# Mutating an antibody Fv against a Dielma fastidiosa HD domain protein

On the HD domain-containing protein from Dielma fastidiosa, the antibody covers a partly hydrophobic helical patch and neighboring loops rich in acidic residues. All structures and binding effects here are computational estimates that no experiment has checked.

Target: MNRYEEIKKIADRYYNGIENDENRALCFEHSQAVADCAKEIAEKENYNPELVQIAGYLHDCAQYLEHGHHHAFRSSVMARDMLVSSALFSTEEIHRIMNSIARHSDKDRVDGICDEILKNADLLAKKRCGDELSDAAMERIKNYL

Starting Fv: VH: EVQLQQSGPVLVKPGASVKISCKASGYTFTDLKMHWVRQSNGKSLEWIGRIRARDGVTSYKHNFKDKASLTVDKSSSTAYMELHSLTSEDSAVYYCARNLGRYWGQGTTLTVSS VL: QAVVTQESALTTSPGETVTLTCRSSTGDVTDADDANWVQEKPDHLFTGLIAGTSTRTPGVPARFSGSLIGDKAALTITGAQTEDEAIYFCALDYLFEGVFGGGTKLTVL

Predicted complex (target, then binder):
């Protein structure tokens, strides 16, 4: 059983509800890119990629699917609901994913290894998709370029 | 250093189409996105759309989807915006921008007059 | 559709610190929203000041700084000068679209 693919199926039901075709395609592309970058970075750091890959796919789901403030926190809550509904994860695993998602926007801090992998994956995916990053962001990801 | 050189001013009649160019230099064109923005008489800035130079993927503001077509020519490091079915309401200064907070082209004045 | 709101006008004096704000109708302004600040001076002269919420464009004076304050992006001018009299636009560059604010006219008296 591939827990990443099972969560992806759950998340994809929500992402498929995005009405604008271009926006829906960008959502799928970015979510997949961050998950892929998280796996790449985790493997380079000798860290098990599964949980951070899942965190990458879900990291901004509330930004795409809801309106309102505090979207990193709301994405962590939405991710929790998906993970709980799957019945595939321990409480500790769910909390690890939630914490990484909730913190992913704060690139000025250094947190635990899972959290740092997600932050760097988000930046690496943005760079590869044509975003211009700050000097500090480029410094964070220089070893994965 | 980084320069975005736009084509010159254009005067056209209603119903025409026009193609505005933005030639980039001083960086690797295919690494980044290019934005298009206009400023109408009345001072507001409107984001028209964005194109990813690497592969031509576009995003448009919804009210510009039928008005603007964005393309790139990677071999000449040039972004293009074609504007369709022009009316006097499209008279504005049009800008390309590599990053909305950094490098802007000099602007292209479009006048649509009968 | 996202609406980005800025103060319509602010007045300051030379040497004073002034802060301009930028708020989104659809959510928080965070690093992921890539807040940008551009200055417009007479004859449609646009100069990029801040990209990525806090990063000054090379050549921009150090008195300009960008930050997040609560759920808003902010542009702070520390020690305003008479040449800083201009219109300042905020732009949020979301995954799906970019959105400009209406601009803040800063008067320096």
């Amino acid at each position: 059983m591939n827990r990443y693919e099972e969560i992806k199926k759950i998340a994809d039901r929500y992402y498929n509800g995005i009405e604008n075709d271009e926006n829906r395609a960008l959502c799928f592309e970015h979510s997949q890119a961050v998950a892929d970058c998280a796996k790449e970075i985790a493997e380079k750091e000798n860290y098990n990629p599964e949980l951070v890959q899942i965190a990458g796919y879900l990291h901004d789901c509330a930004q795409y699917l809801e309106h309102g403030h505090h979207h990193a926190f709301r994405s962590s809550v939405m991710a929790r609901d998906m993970l709980v509904s799957s019945a595939l994860f321990s409480t500790e695993e769910i909390h690890r994913i939630m914490n990484s998602i909730a913190r992913h926007s704060d690139k000025d801090r250094v947190d635990g290894i899972c959290d740092e992998i997600l932050k760097n994956a988000d930046l690496l995916a943005k760079k590869r998709c044509g975003d211009e990053l700050s000097d500090a962001a480029m410094e964070r990801i220089k070893n994965y370029l | 250093e980084v320069q975005l050189q736009q084509s010159g001013p254009v005067l056209v009649k209603p119903g025409a189409s026009v193609k505005i160019s933005c030639k980039a230099s001083g960086y690797t064109f295919t690494d980044l996105k290019m934005h298009w923005v206009r400023q109408s008489n009345g001072k507001s800035l409107e984001w028209i759309g964005r194109i990813r130079a690497r592969d031509g993927v576009t995003s448009y503001k919804h009210n510009f989807k039928d008005k603007a077509s964005l393309t790139v020519d990677k071999s000449s490091s040039t972004a293009y915006m074609e504007l369709h079915s022009l009316t006097s309401e499209d008279s504005a200064v049009y800008y390309c921008a590599r990053n909305l907070g950094r490098y802007w082209g000099q602007g292209t004045t479009l006048t649509v007059s009968s | 559709q996202a609406v980005v709101t800025q103060e319509s006008a602010l007045t300051t004096s030379p040497g004073e610190t002034v802060t301009l704000t930028c708020r989104s109708s659809t959510g928080d302004v965070t690093d992921a929203d890539d807040a940008n600040w551009v200055q417009e001076k007479p004859d449609h002269l646009f100069t990029g000041l801040i990209a990525g919420t806090s990063t000054r464009t090379p050549g921009v004076p150090a008195r300009f700084s960008g930050s997040l304050i609560g759920d808003k992006a902010a542009l702070t001018i520390t020690g305003a000068q008479t040449e800083d009299e201009a219109i300042y636009f905020c732009a949020l560059d979301y995954l799906f679209e970019g959105v400009f604010g209406g601009g803040t006219k800063l008067t320096v008296l």

Numbering is sequential along each chain, and residues without a heavy-chain or light-chain label belong to the target. Each design is compared with the parent sequence, the best one so far.

## Design 1: light-chain D33K and F96Q

Light-chain D33K and F96Q give much lower predicted affinity. In CDR-L3, the phenylalanine rests against Asn23, Leu26, Cys27 and Tyr64, whereas glutamine reaches only Asn23. The CDR-L1 lysine gains a salt bridge to Asp131, but the pose shifts and light-chain Leu95 leaves His30. Lost aromatic packing may outweigh the new charge pair.

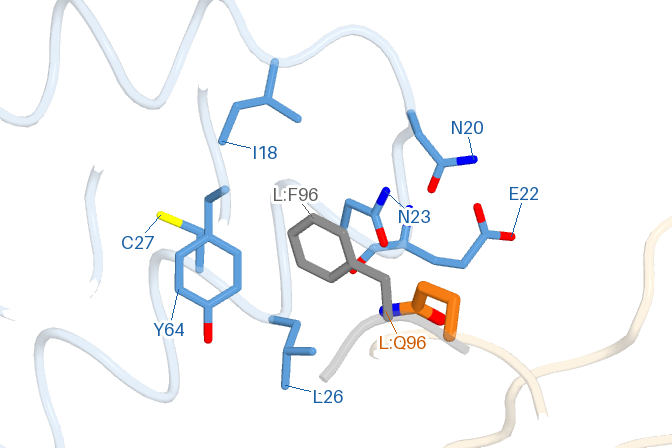
Light-chain F96Q near Asn23, Leu26, Cys27 and Tyr64, with the old side chain gray, the new one orange and target residues blue. Only one of the repeated predictions is pictured each time, with dashes for its possible hydrogen bonds; the text counts only contacts that most of the models share.

## Design 2: heavy-chain K33D and R102K

With heavy-chain K33D and R102K, predicted affinity is far lower. The original CDR-H1 lysine pairs with Asp131 and shares a backbone hydrogen bond with Gly130, while the CDR-H3 arginine pairs with Glu132. The mutant cannot be placed reliably, though repulsion between its new aspartate and this acidic loop is plausible.

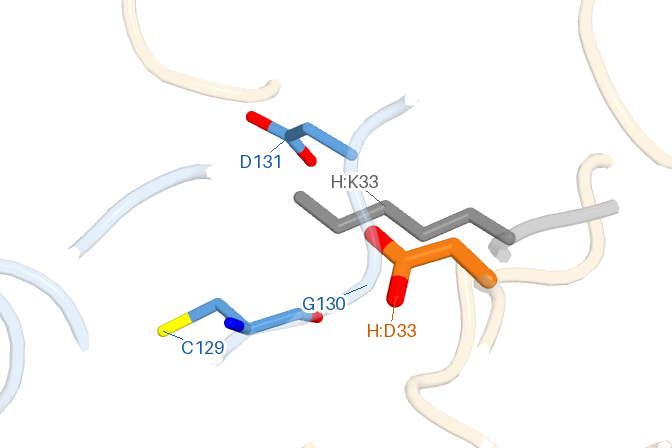
Heavy-chain K33D with Cys129, Gly130 and Asp131.

## Design 3: heavy-chain D31Y and R54L

Heavy-chain D31Y and R54L lower predicted affinity sharply. The CDR-H1 aspartate only grazes Gly130, but the CDR-H2 arginine hydrogen-bonds to the Arg128 backbone, which a leucine side chain cannot do. That loss may matter, although the new pose is too uncertain to tell.

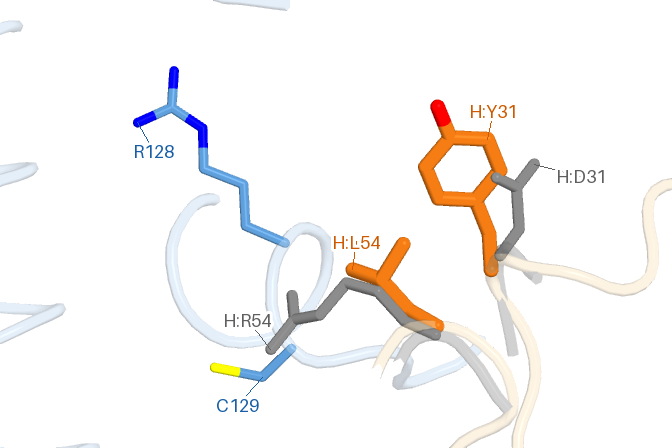
Heavy-chain R54L and D31Y overlaid on the parent pose, near Arg128 and Cys129.

## Design 4: light-chain G27A and T30N

Light-chain G27A and T30N give higher predicted affinity, and both enter the parent sequence. In CDR-L1, alanine brushes Gly68 as well as the His69 that glycine already approaches, while asparagine, like threonine, hardly reaches Ser105. These faint contacts do not explain the gain.

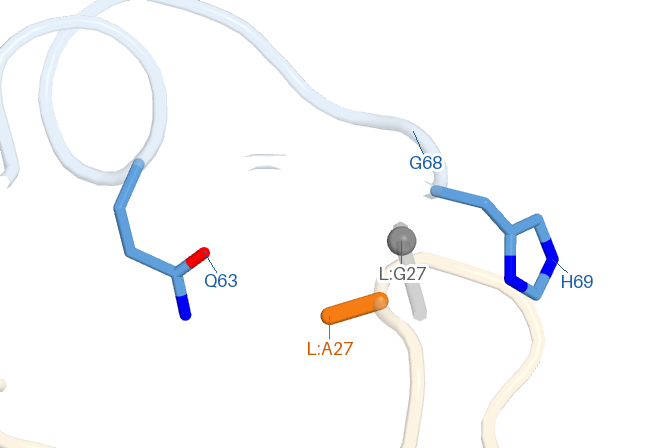
Light-chain G27A beside Gln63, Gly68 and His69.

## Design 5: heavy-chain N99R and light-chain D34E

For heavy-chain N99R with light-chain D34E, predicted affinity is lower. The CDR-H3 asparagine hydrogen-bonds to Glu132. Arginine instead bonds to that residue's backbone and lies against it, while heavy-chain Arg102 loses its packing there, suggesting crowding. The CDR-L1 mutation gives up a marginal contact with the same glutamate.

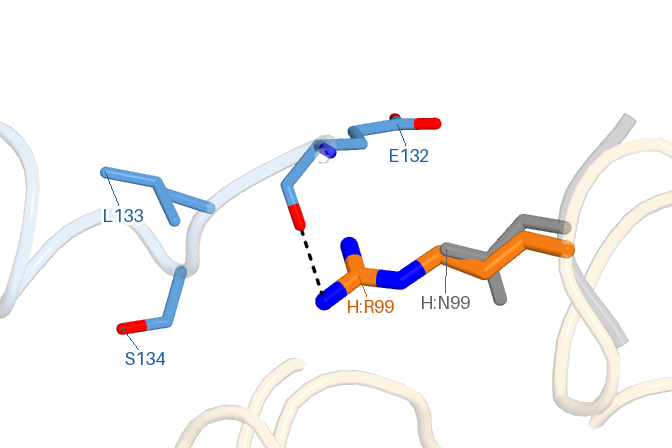
Heavy-chain N99R with Glu132, Leu133 and Ser134.

## Design 6: heavy-chain R52N and light-chain N30T

Combining heavy-chain R52N with light-chain N30T leaves predicted affinity much lower. CDR-H2 trades a salt bridge with Glu29 for a hydrogen bond to the Cys129 backbone, and heavy-chain Arg54 loses its bond to Arg128. The CDR-L1 reversion removes a slight touch on Ser105. The missing charge pair is a likely cause, though the reversion may contribute.

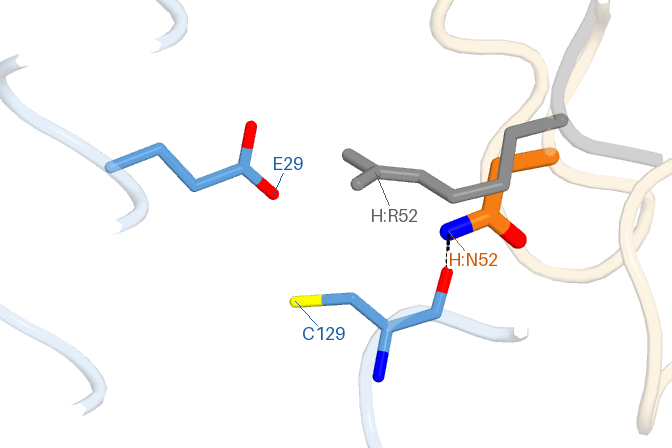
Heavy-chain R52N near Glu29 and Cys129.

## Design 7: heavy-chain R102L and light-chain A32G

Heavy-chain R102L and light-chain A32G leave predicted affinity essentially unchanged, so the parent sequence stays. Leucine keeps the arginine's packing against Glu132 without its salt bridge, and glycine drops a faint CDR-L1 contact with Lys126. This bridge may be dispensable because heavy-chain Arg98 also pairs with Glu132.

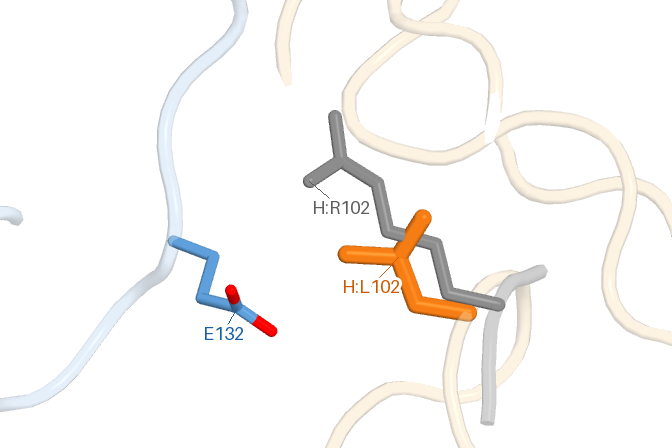
Heavy-chain R102L beside Glu132.

## Design 8: heavy-chain S59R and light-chain Y94Q

The pair heavy-chain S59R and light-chain Y94Q yields lower predicted affinity. Where the CDR-H2 serine skims Glu22 and Leu26, arginine forms a salt bridge with Glu22 and a hydrogen bond to Asn23. However, heavy-chain Thr58 and Tyr60 both lose Glu22. In CDR-L3, glutamine lacks the tyrosine's slight contact with Gln63, and light-chain Leu95 loses His30. The new bonds apparently fail to compensate for disturbed neighbors.

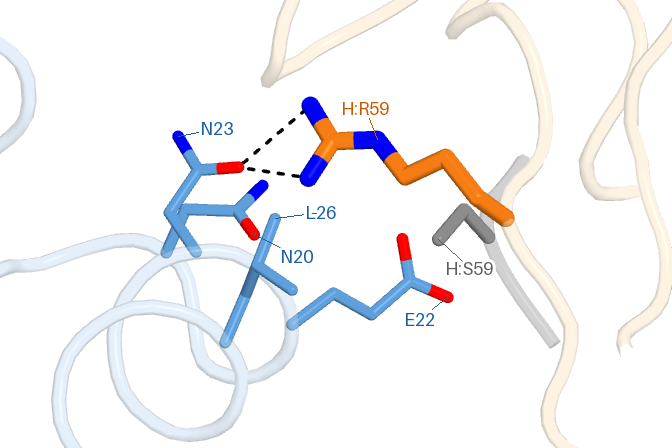
Heavy-chain S59R with Glu22, Asn23 and Leu26.

## Design 9: heavy-chain L32Y and light-chain D31N

With heavy-chain L32Y and light-chain D31N, predicted affinity is higher, and both are carried forward. The CDR-H1 tyrosine lies against Glu132, as leucine does. In CDR-L1, an aspartate with no stable contact becomes an asparagine that hydrogen-bonds to Asp106, Asp108 and the Lys107 backbone. Removing a negative charge plausibly lets it approach this acidic loop. Light-chain Ala27 also gains a backbone bond to His69, although neither mutation's share is isolated.

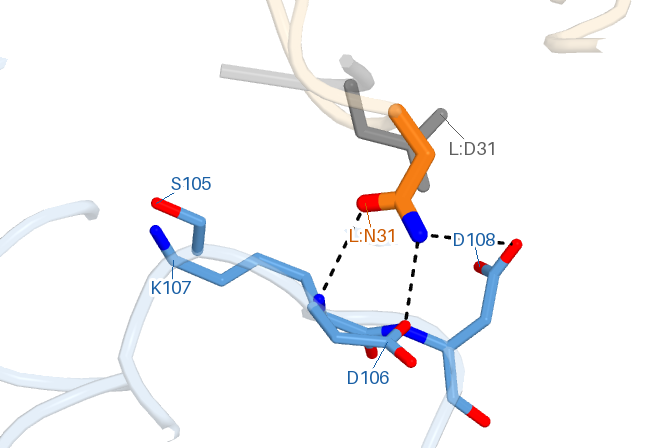
Light-chain D31N near Asp106, Lys107 and Asp108.

## Design 10: light-chain N31F and G52P

Light-chain N31F and G52P lower predicted affinity. Phenylalanine cannot make the asparagine's hydrogen bonds and finds no lasting partner, while nearby CDR-L1 contacts with His69, His71 and Lys107 disappear. In CDR-L2, proline extends the glycine's faint touch on Ser134 into packing along Glu132, Leu133 and Ser134, seemingly too little to offset those losses.

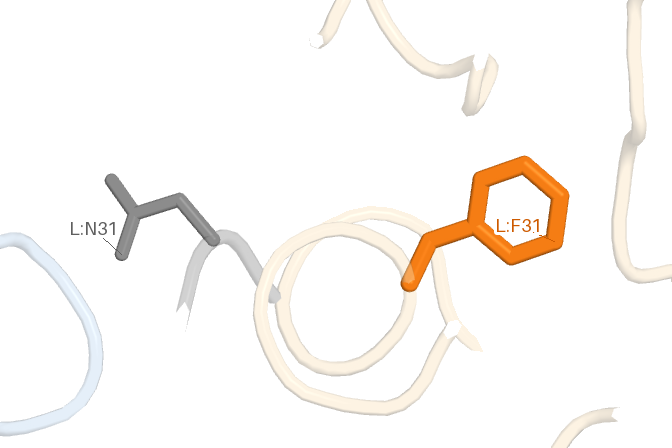
Light-chain N31F with the parent overlaid on the new pose and no target residue near enough to draw.

## Design 11: heavy-chain V57P and light-chain N31I

After heavy-chain V57P and light-chain N31I, predicted affinity is far lower. Isoleucine also forfeits the bonds to Asp106, Lys107 and Asp108, and CDR-L1 loses bonds to His69 and His71, though light-chain Ser25 picks up His69. Proline removes only a marginal Leu26 contact, but might also strain the CDR-H2 backbone.

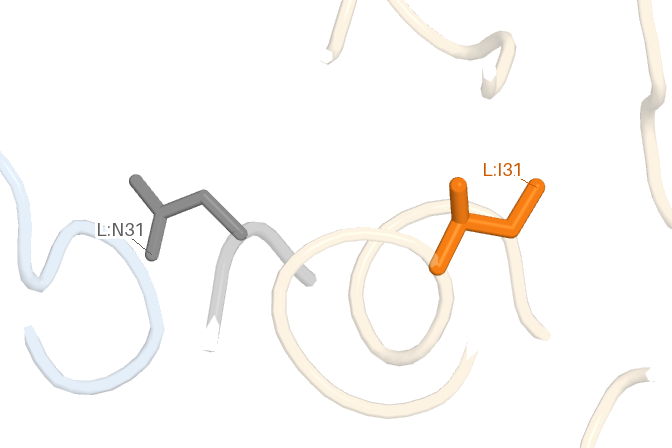
Light-chain N31I with the parent superimposed on the new pose and no target residue within drawing range.

## Design 12: heavy-chain R98K and light-chain N31F

Heavy-chain R98K together with light-chain N31F gives much lower predicted affinity. Lysine preserves the CDR-H3 salt bridge to Glu132, although heavy-chain Asn99 stops packing there. Phenylalanine now leans on His71 instead of bonding to the acidic loop, and CDR-L1 bonds to His69 vanish. This again suggests that a small polar amide suits the light-chain site.

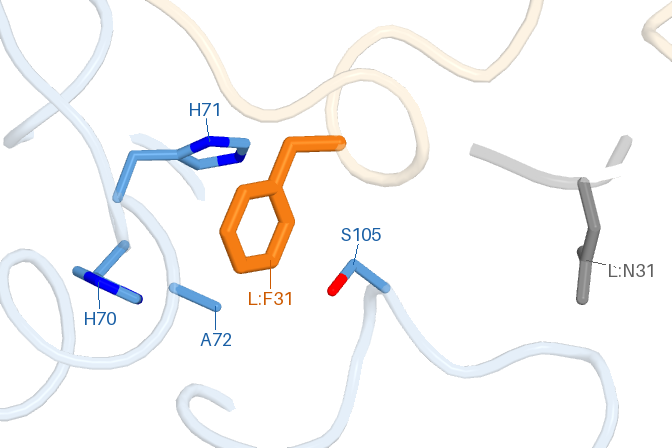
Light-chain N31F near His70, His71 and Ser105, with the parent overlaid on the new pose.

## Design 13: heavy-chain N99L and light-chain F96L

Heavy-chain N99L and light-chain F96L lower predicted affinity greatly. In the parent sequence, the asparagine sits against Glu132 and the phenylalanine covers the patch around Leu26 and Tyr64. Leucine may be too nonpolar for the first site and too small for the second, but no dependable pose emerges to support either idea.

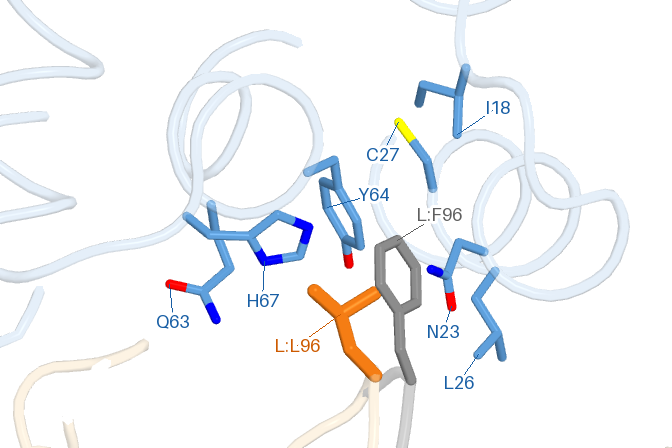
Light-chain F96L with Asn23, Leu26, Cys27 and Tyr64.

## Design 14: heavy-chain R50K and light-chain D28N

With heavy-chain R50K and light-chain D28N, predicted affinity is much lower. The CDR-H2 mutation loses only a glancing Leu26 contact. The CDR-L1 aspartate lies along His69, His70 and His71, bonding to the latter two. Asparagine bonds to His69 and His70 but releases His71, while light-chain Asn31 loses its bonds to Asp106 and Lys107. A carboxylate, accepting hydrogen bonds at both oxygens, may anchor this loop better.

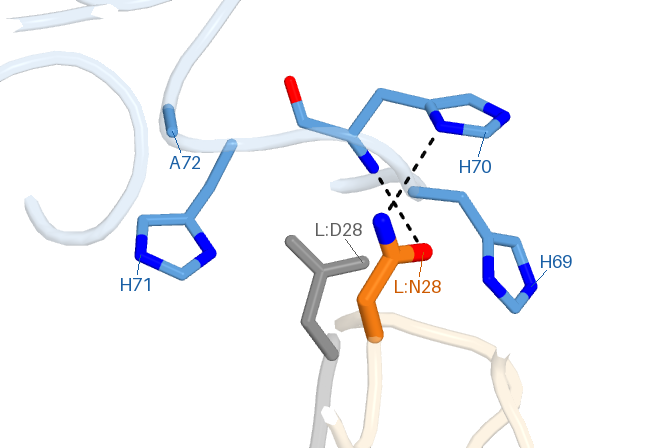
Light-chain D28N beside His69, His70 and His71.

## Design 15: heavy-chain Y32T and light-chain T55V

Heavy-chain Y32T plus light-chain T55V results in far lower predicted affinity. The smaller CDR-H1 side chain scarcely reaches Glu132, and heavy-chain Asn99 loses its packing there too. In CDR-L2, valine lacks the hydroxyl for threonine's bond to the Asp135 backbone and rests on Ser134 instead. Either loss could contribute.

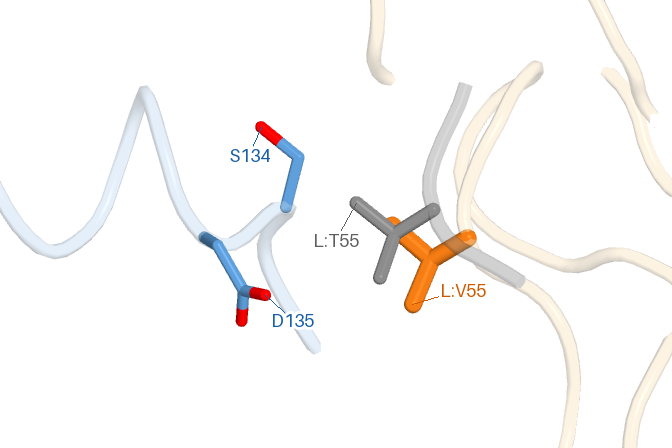
Light-chain T55V near Ser134 and Asp135.

## The resulting Fv

Design 9 is the best overall, with much higher predicted affinity than the start and a confidently modeled interface. It carries heavy-chain L32Y and light-chain G27A, T30N and D31N.

Final Fv: VH: EVQLQQSGPVLVKPGASVKISCKASGYTFTDYKMHWVRQSNGKSLEWIGRIRARDGVTSYKHNFKDKASLTVDKSSSTAYMELHSLTSEDSAVYYCARNLGRYWGQGTTLTVSS VL: QAVVTQESALTTSPGETVTLTCRSSTADVNNADDANWVQEKPDHLFTGLIAGTSTRTPGVPARFSGSLIGDKAALTITGAQTEDEAIYFCALDYLFEGVFGGGTKLTVL

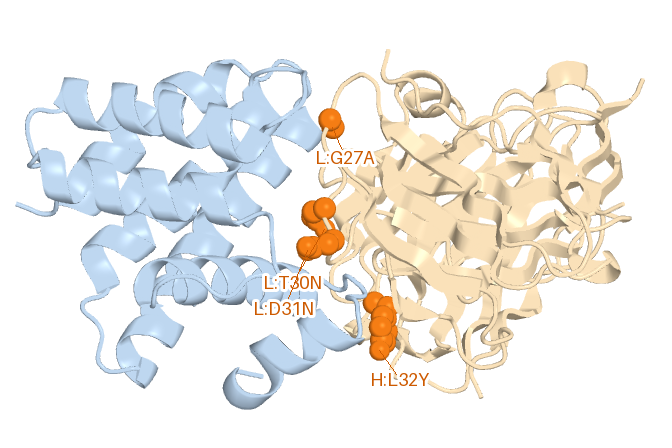
The final complex, with the target pale blue, the binder pale orange and mutated side chains as orange spheres.

## What this target wants

Because mutations come in pairs, preferences at single positions are inferences. In the heavy chain, the predictions favor positive charges facing target acids: heavy-chain Lys33 at Asp131, heavy-chain Arg52 at Glu29 and heavy-chain Arg98 at Glu132. They also favor a hydrogen-bond donor at heavy-chain position 54 and a bulky side chain at 32, while 102 appears to tolerate leucine.

In the light chain, they favor hydrophobic leucine at 95 and aromatic phenylalanine at 96 over the helical patch. The target's loops suit polar partners: light-chain Asp28 for the histidines, neutral light-chain Asn31 for Asp106 and Asp108, and light-chain Thr55 for the Asp135 backbone.

The predictions argue against placing acids opposite the acidic loops, shrinking light-chain Phe96, making the hydrogen-bonding positions hydrophobic, or adding salt bridges at the expense of neighboring contacts.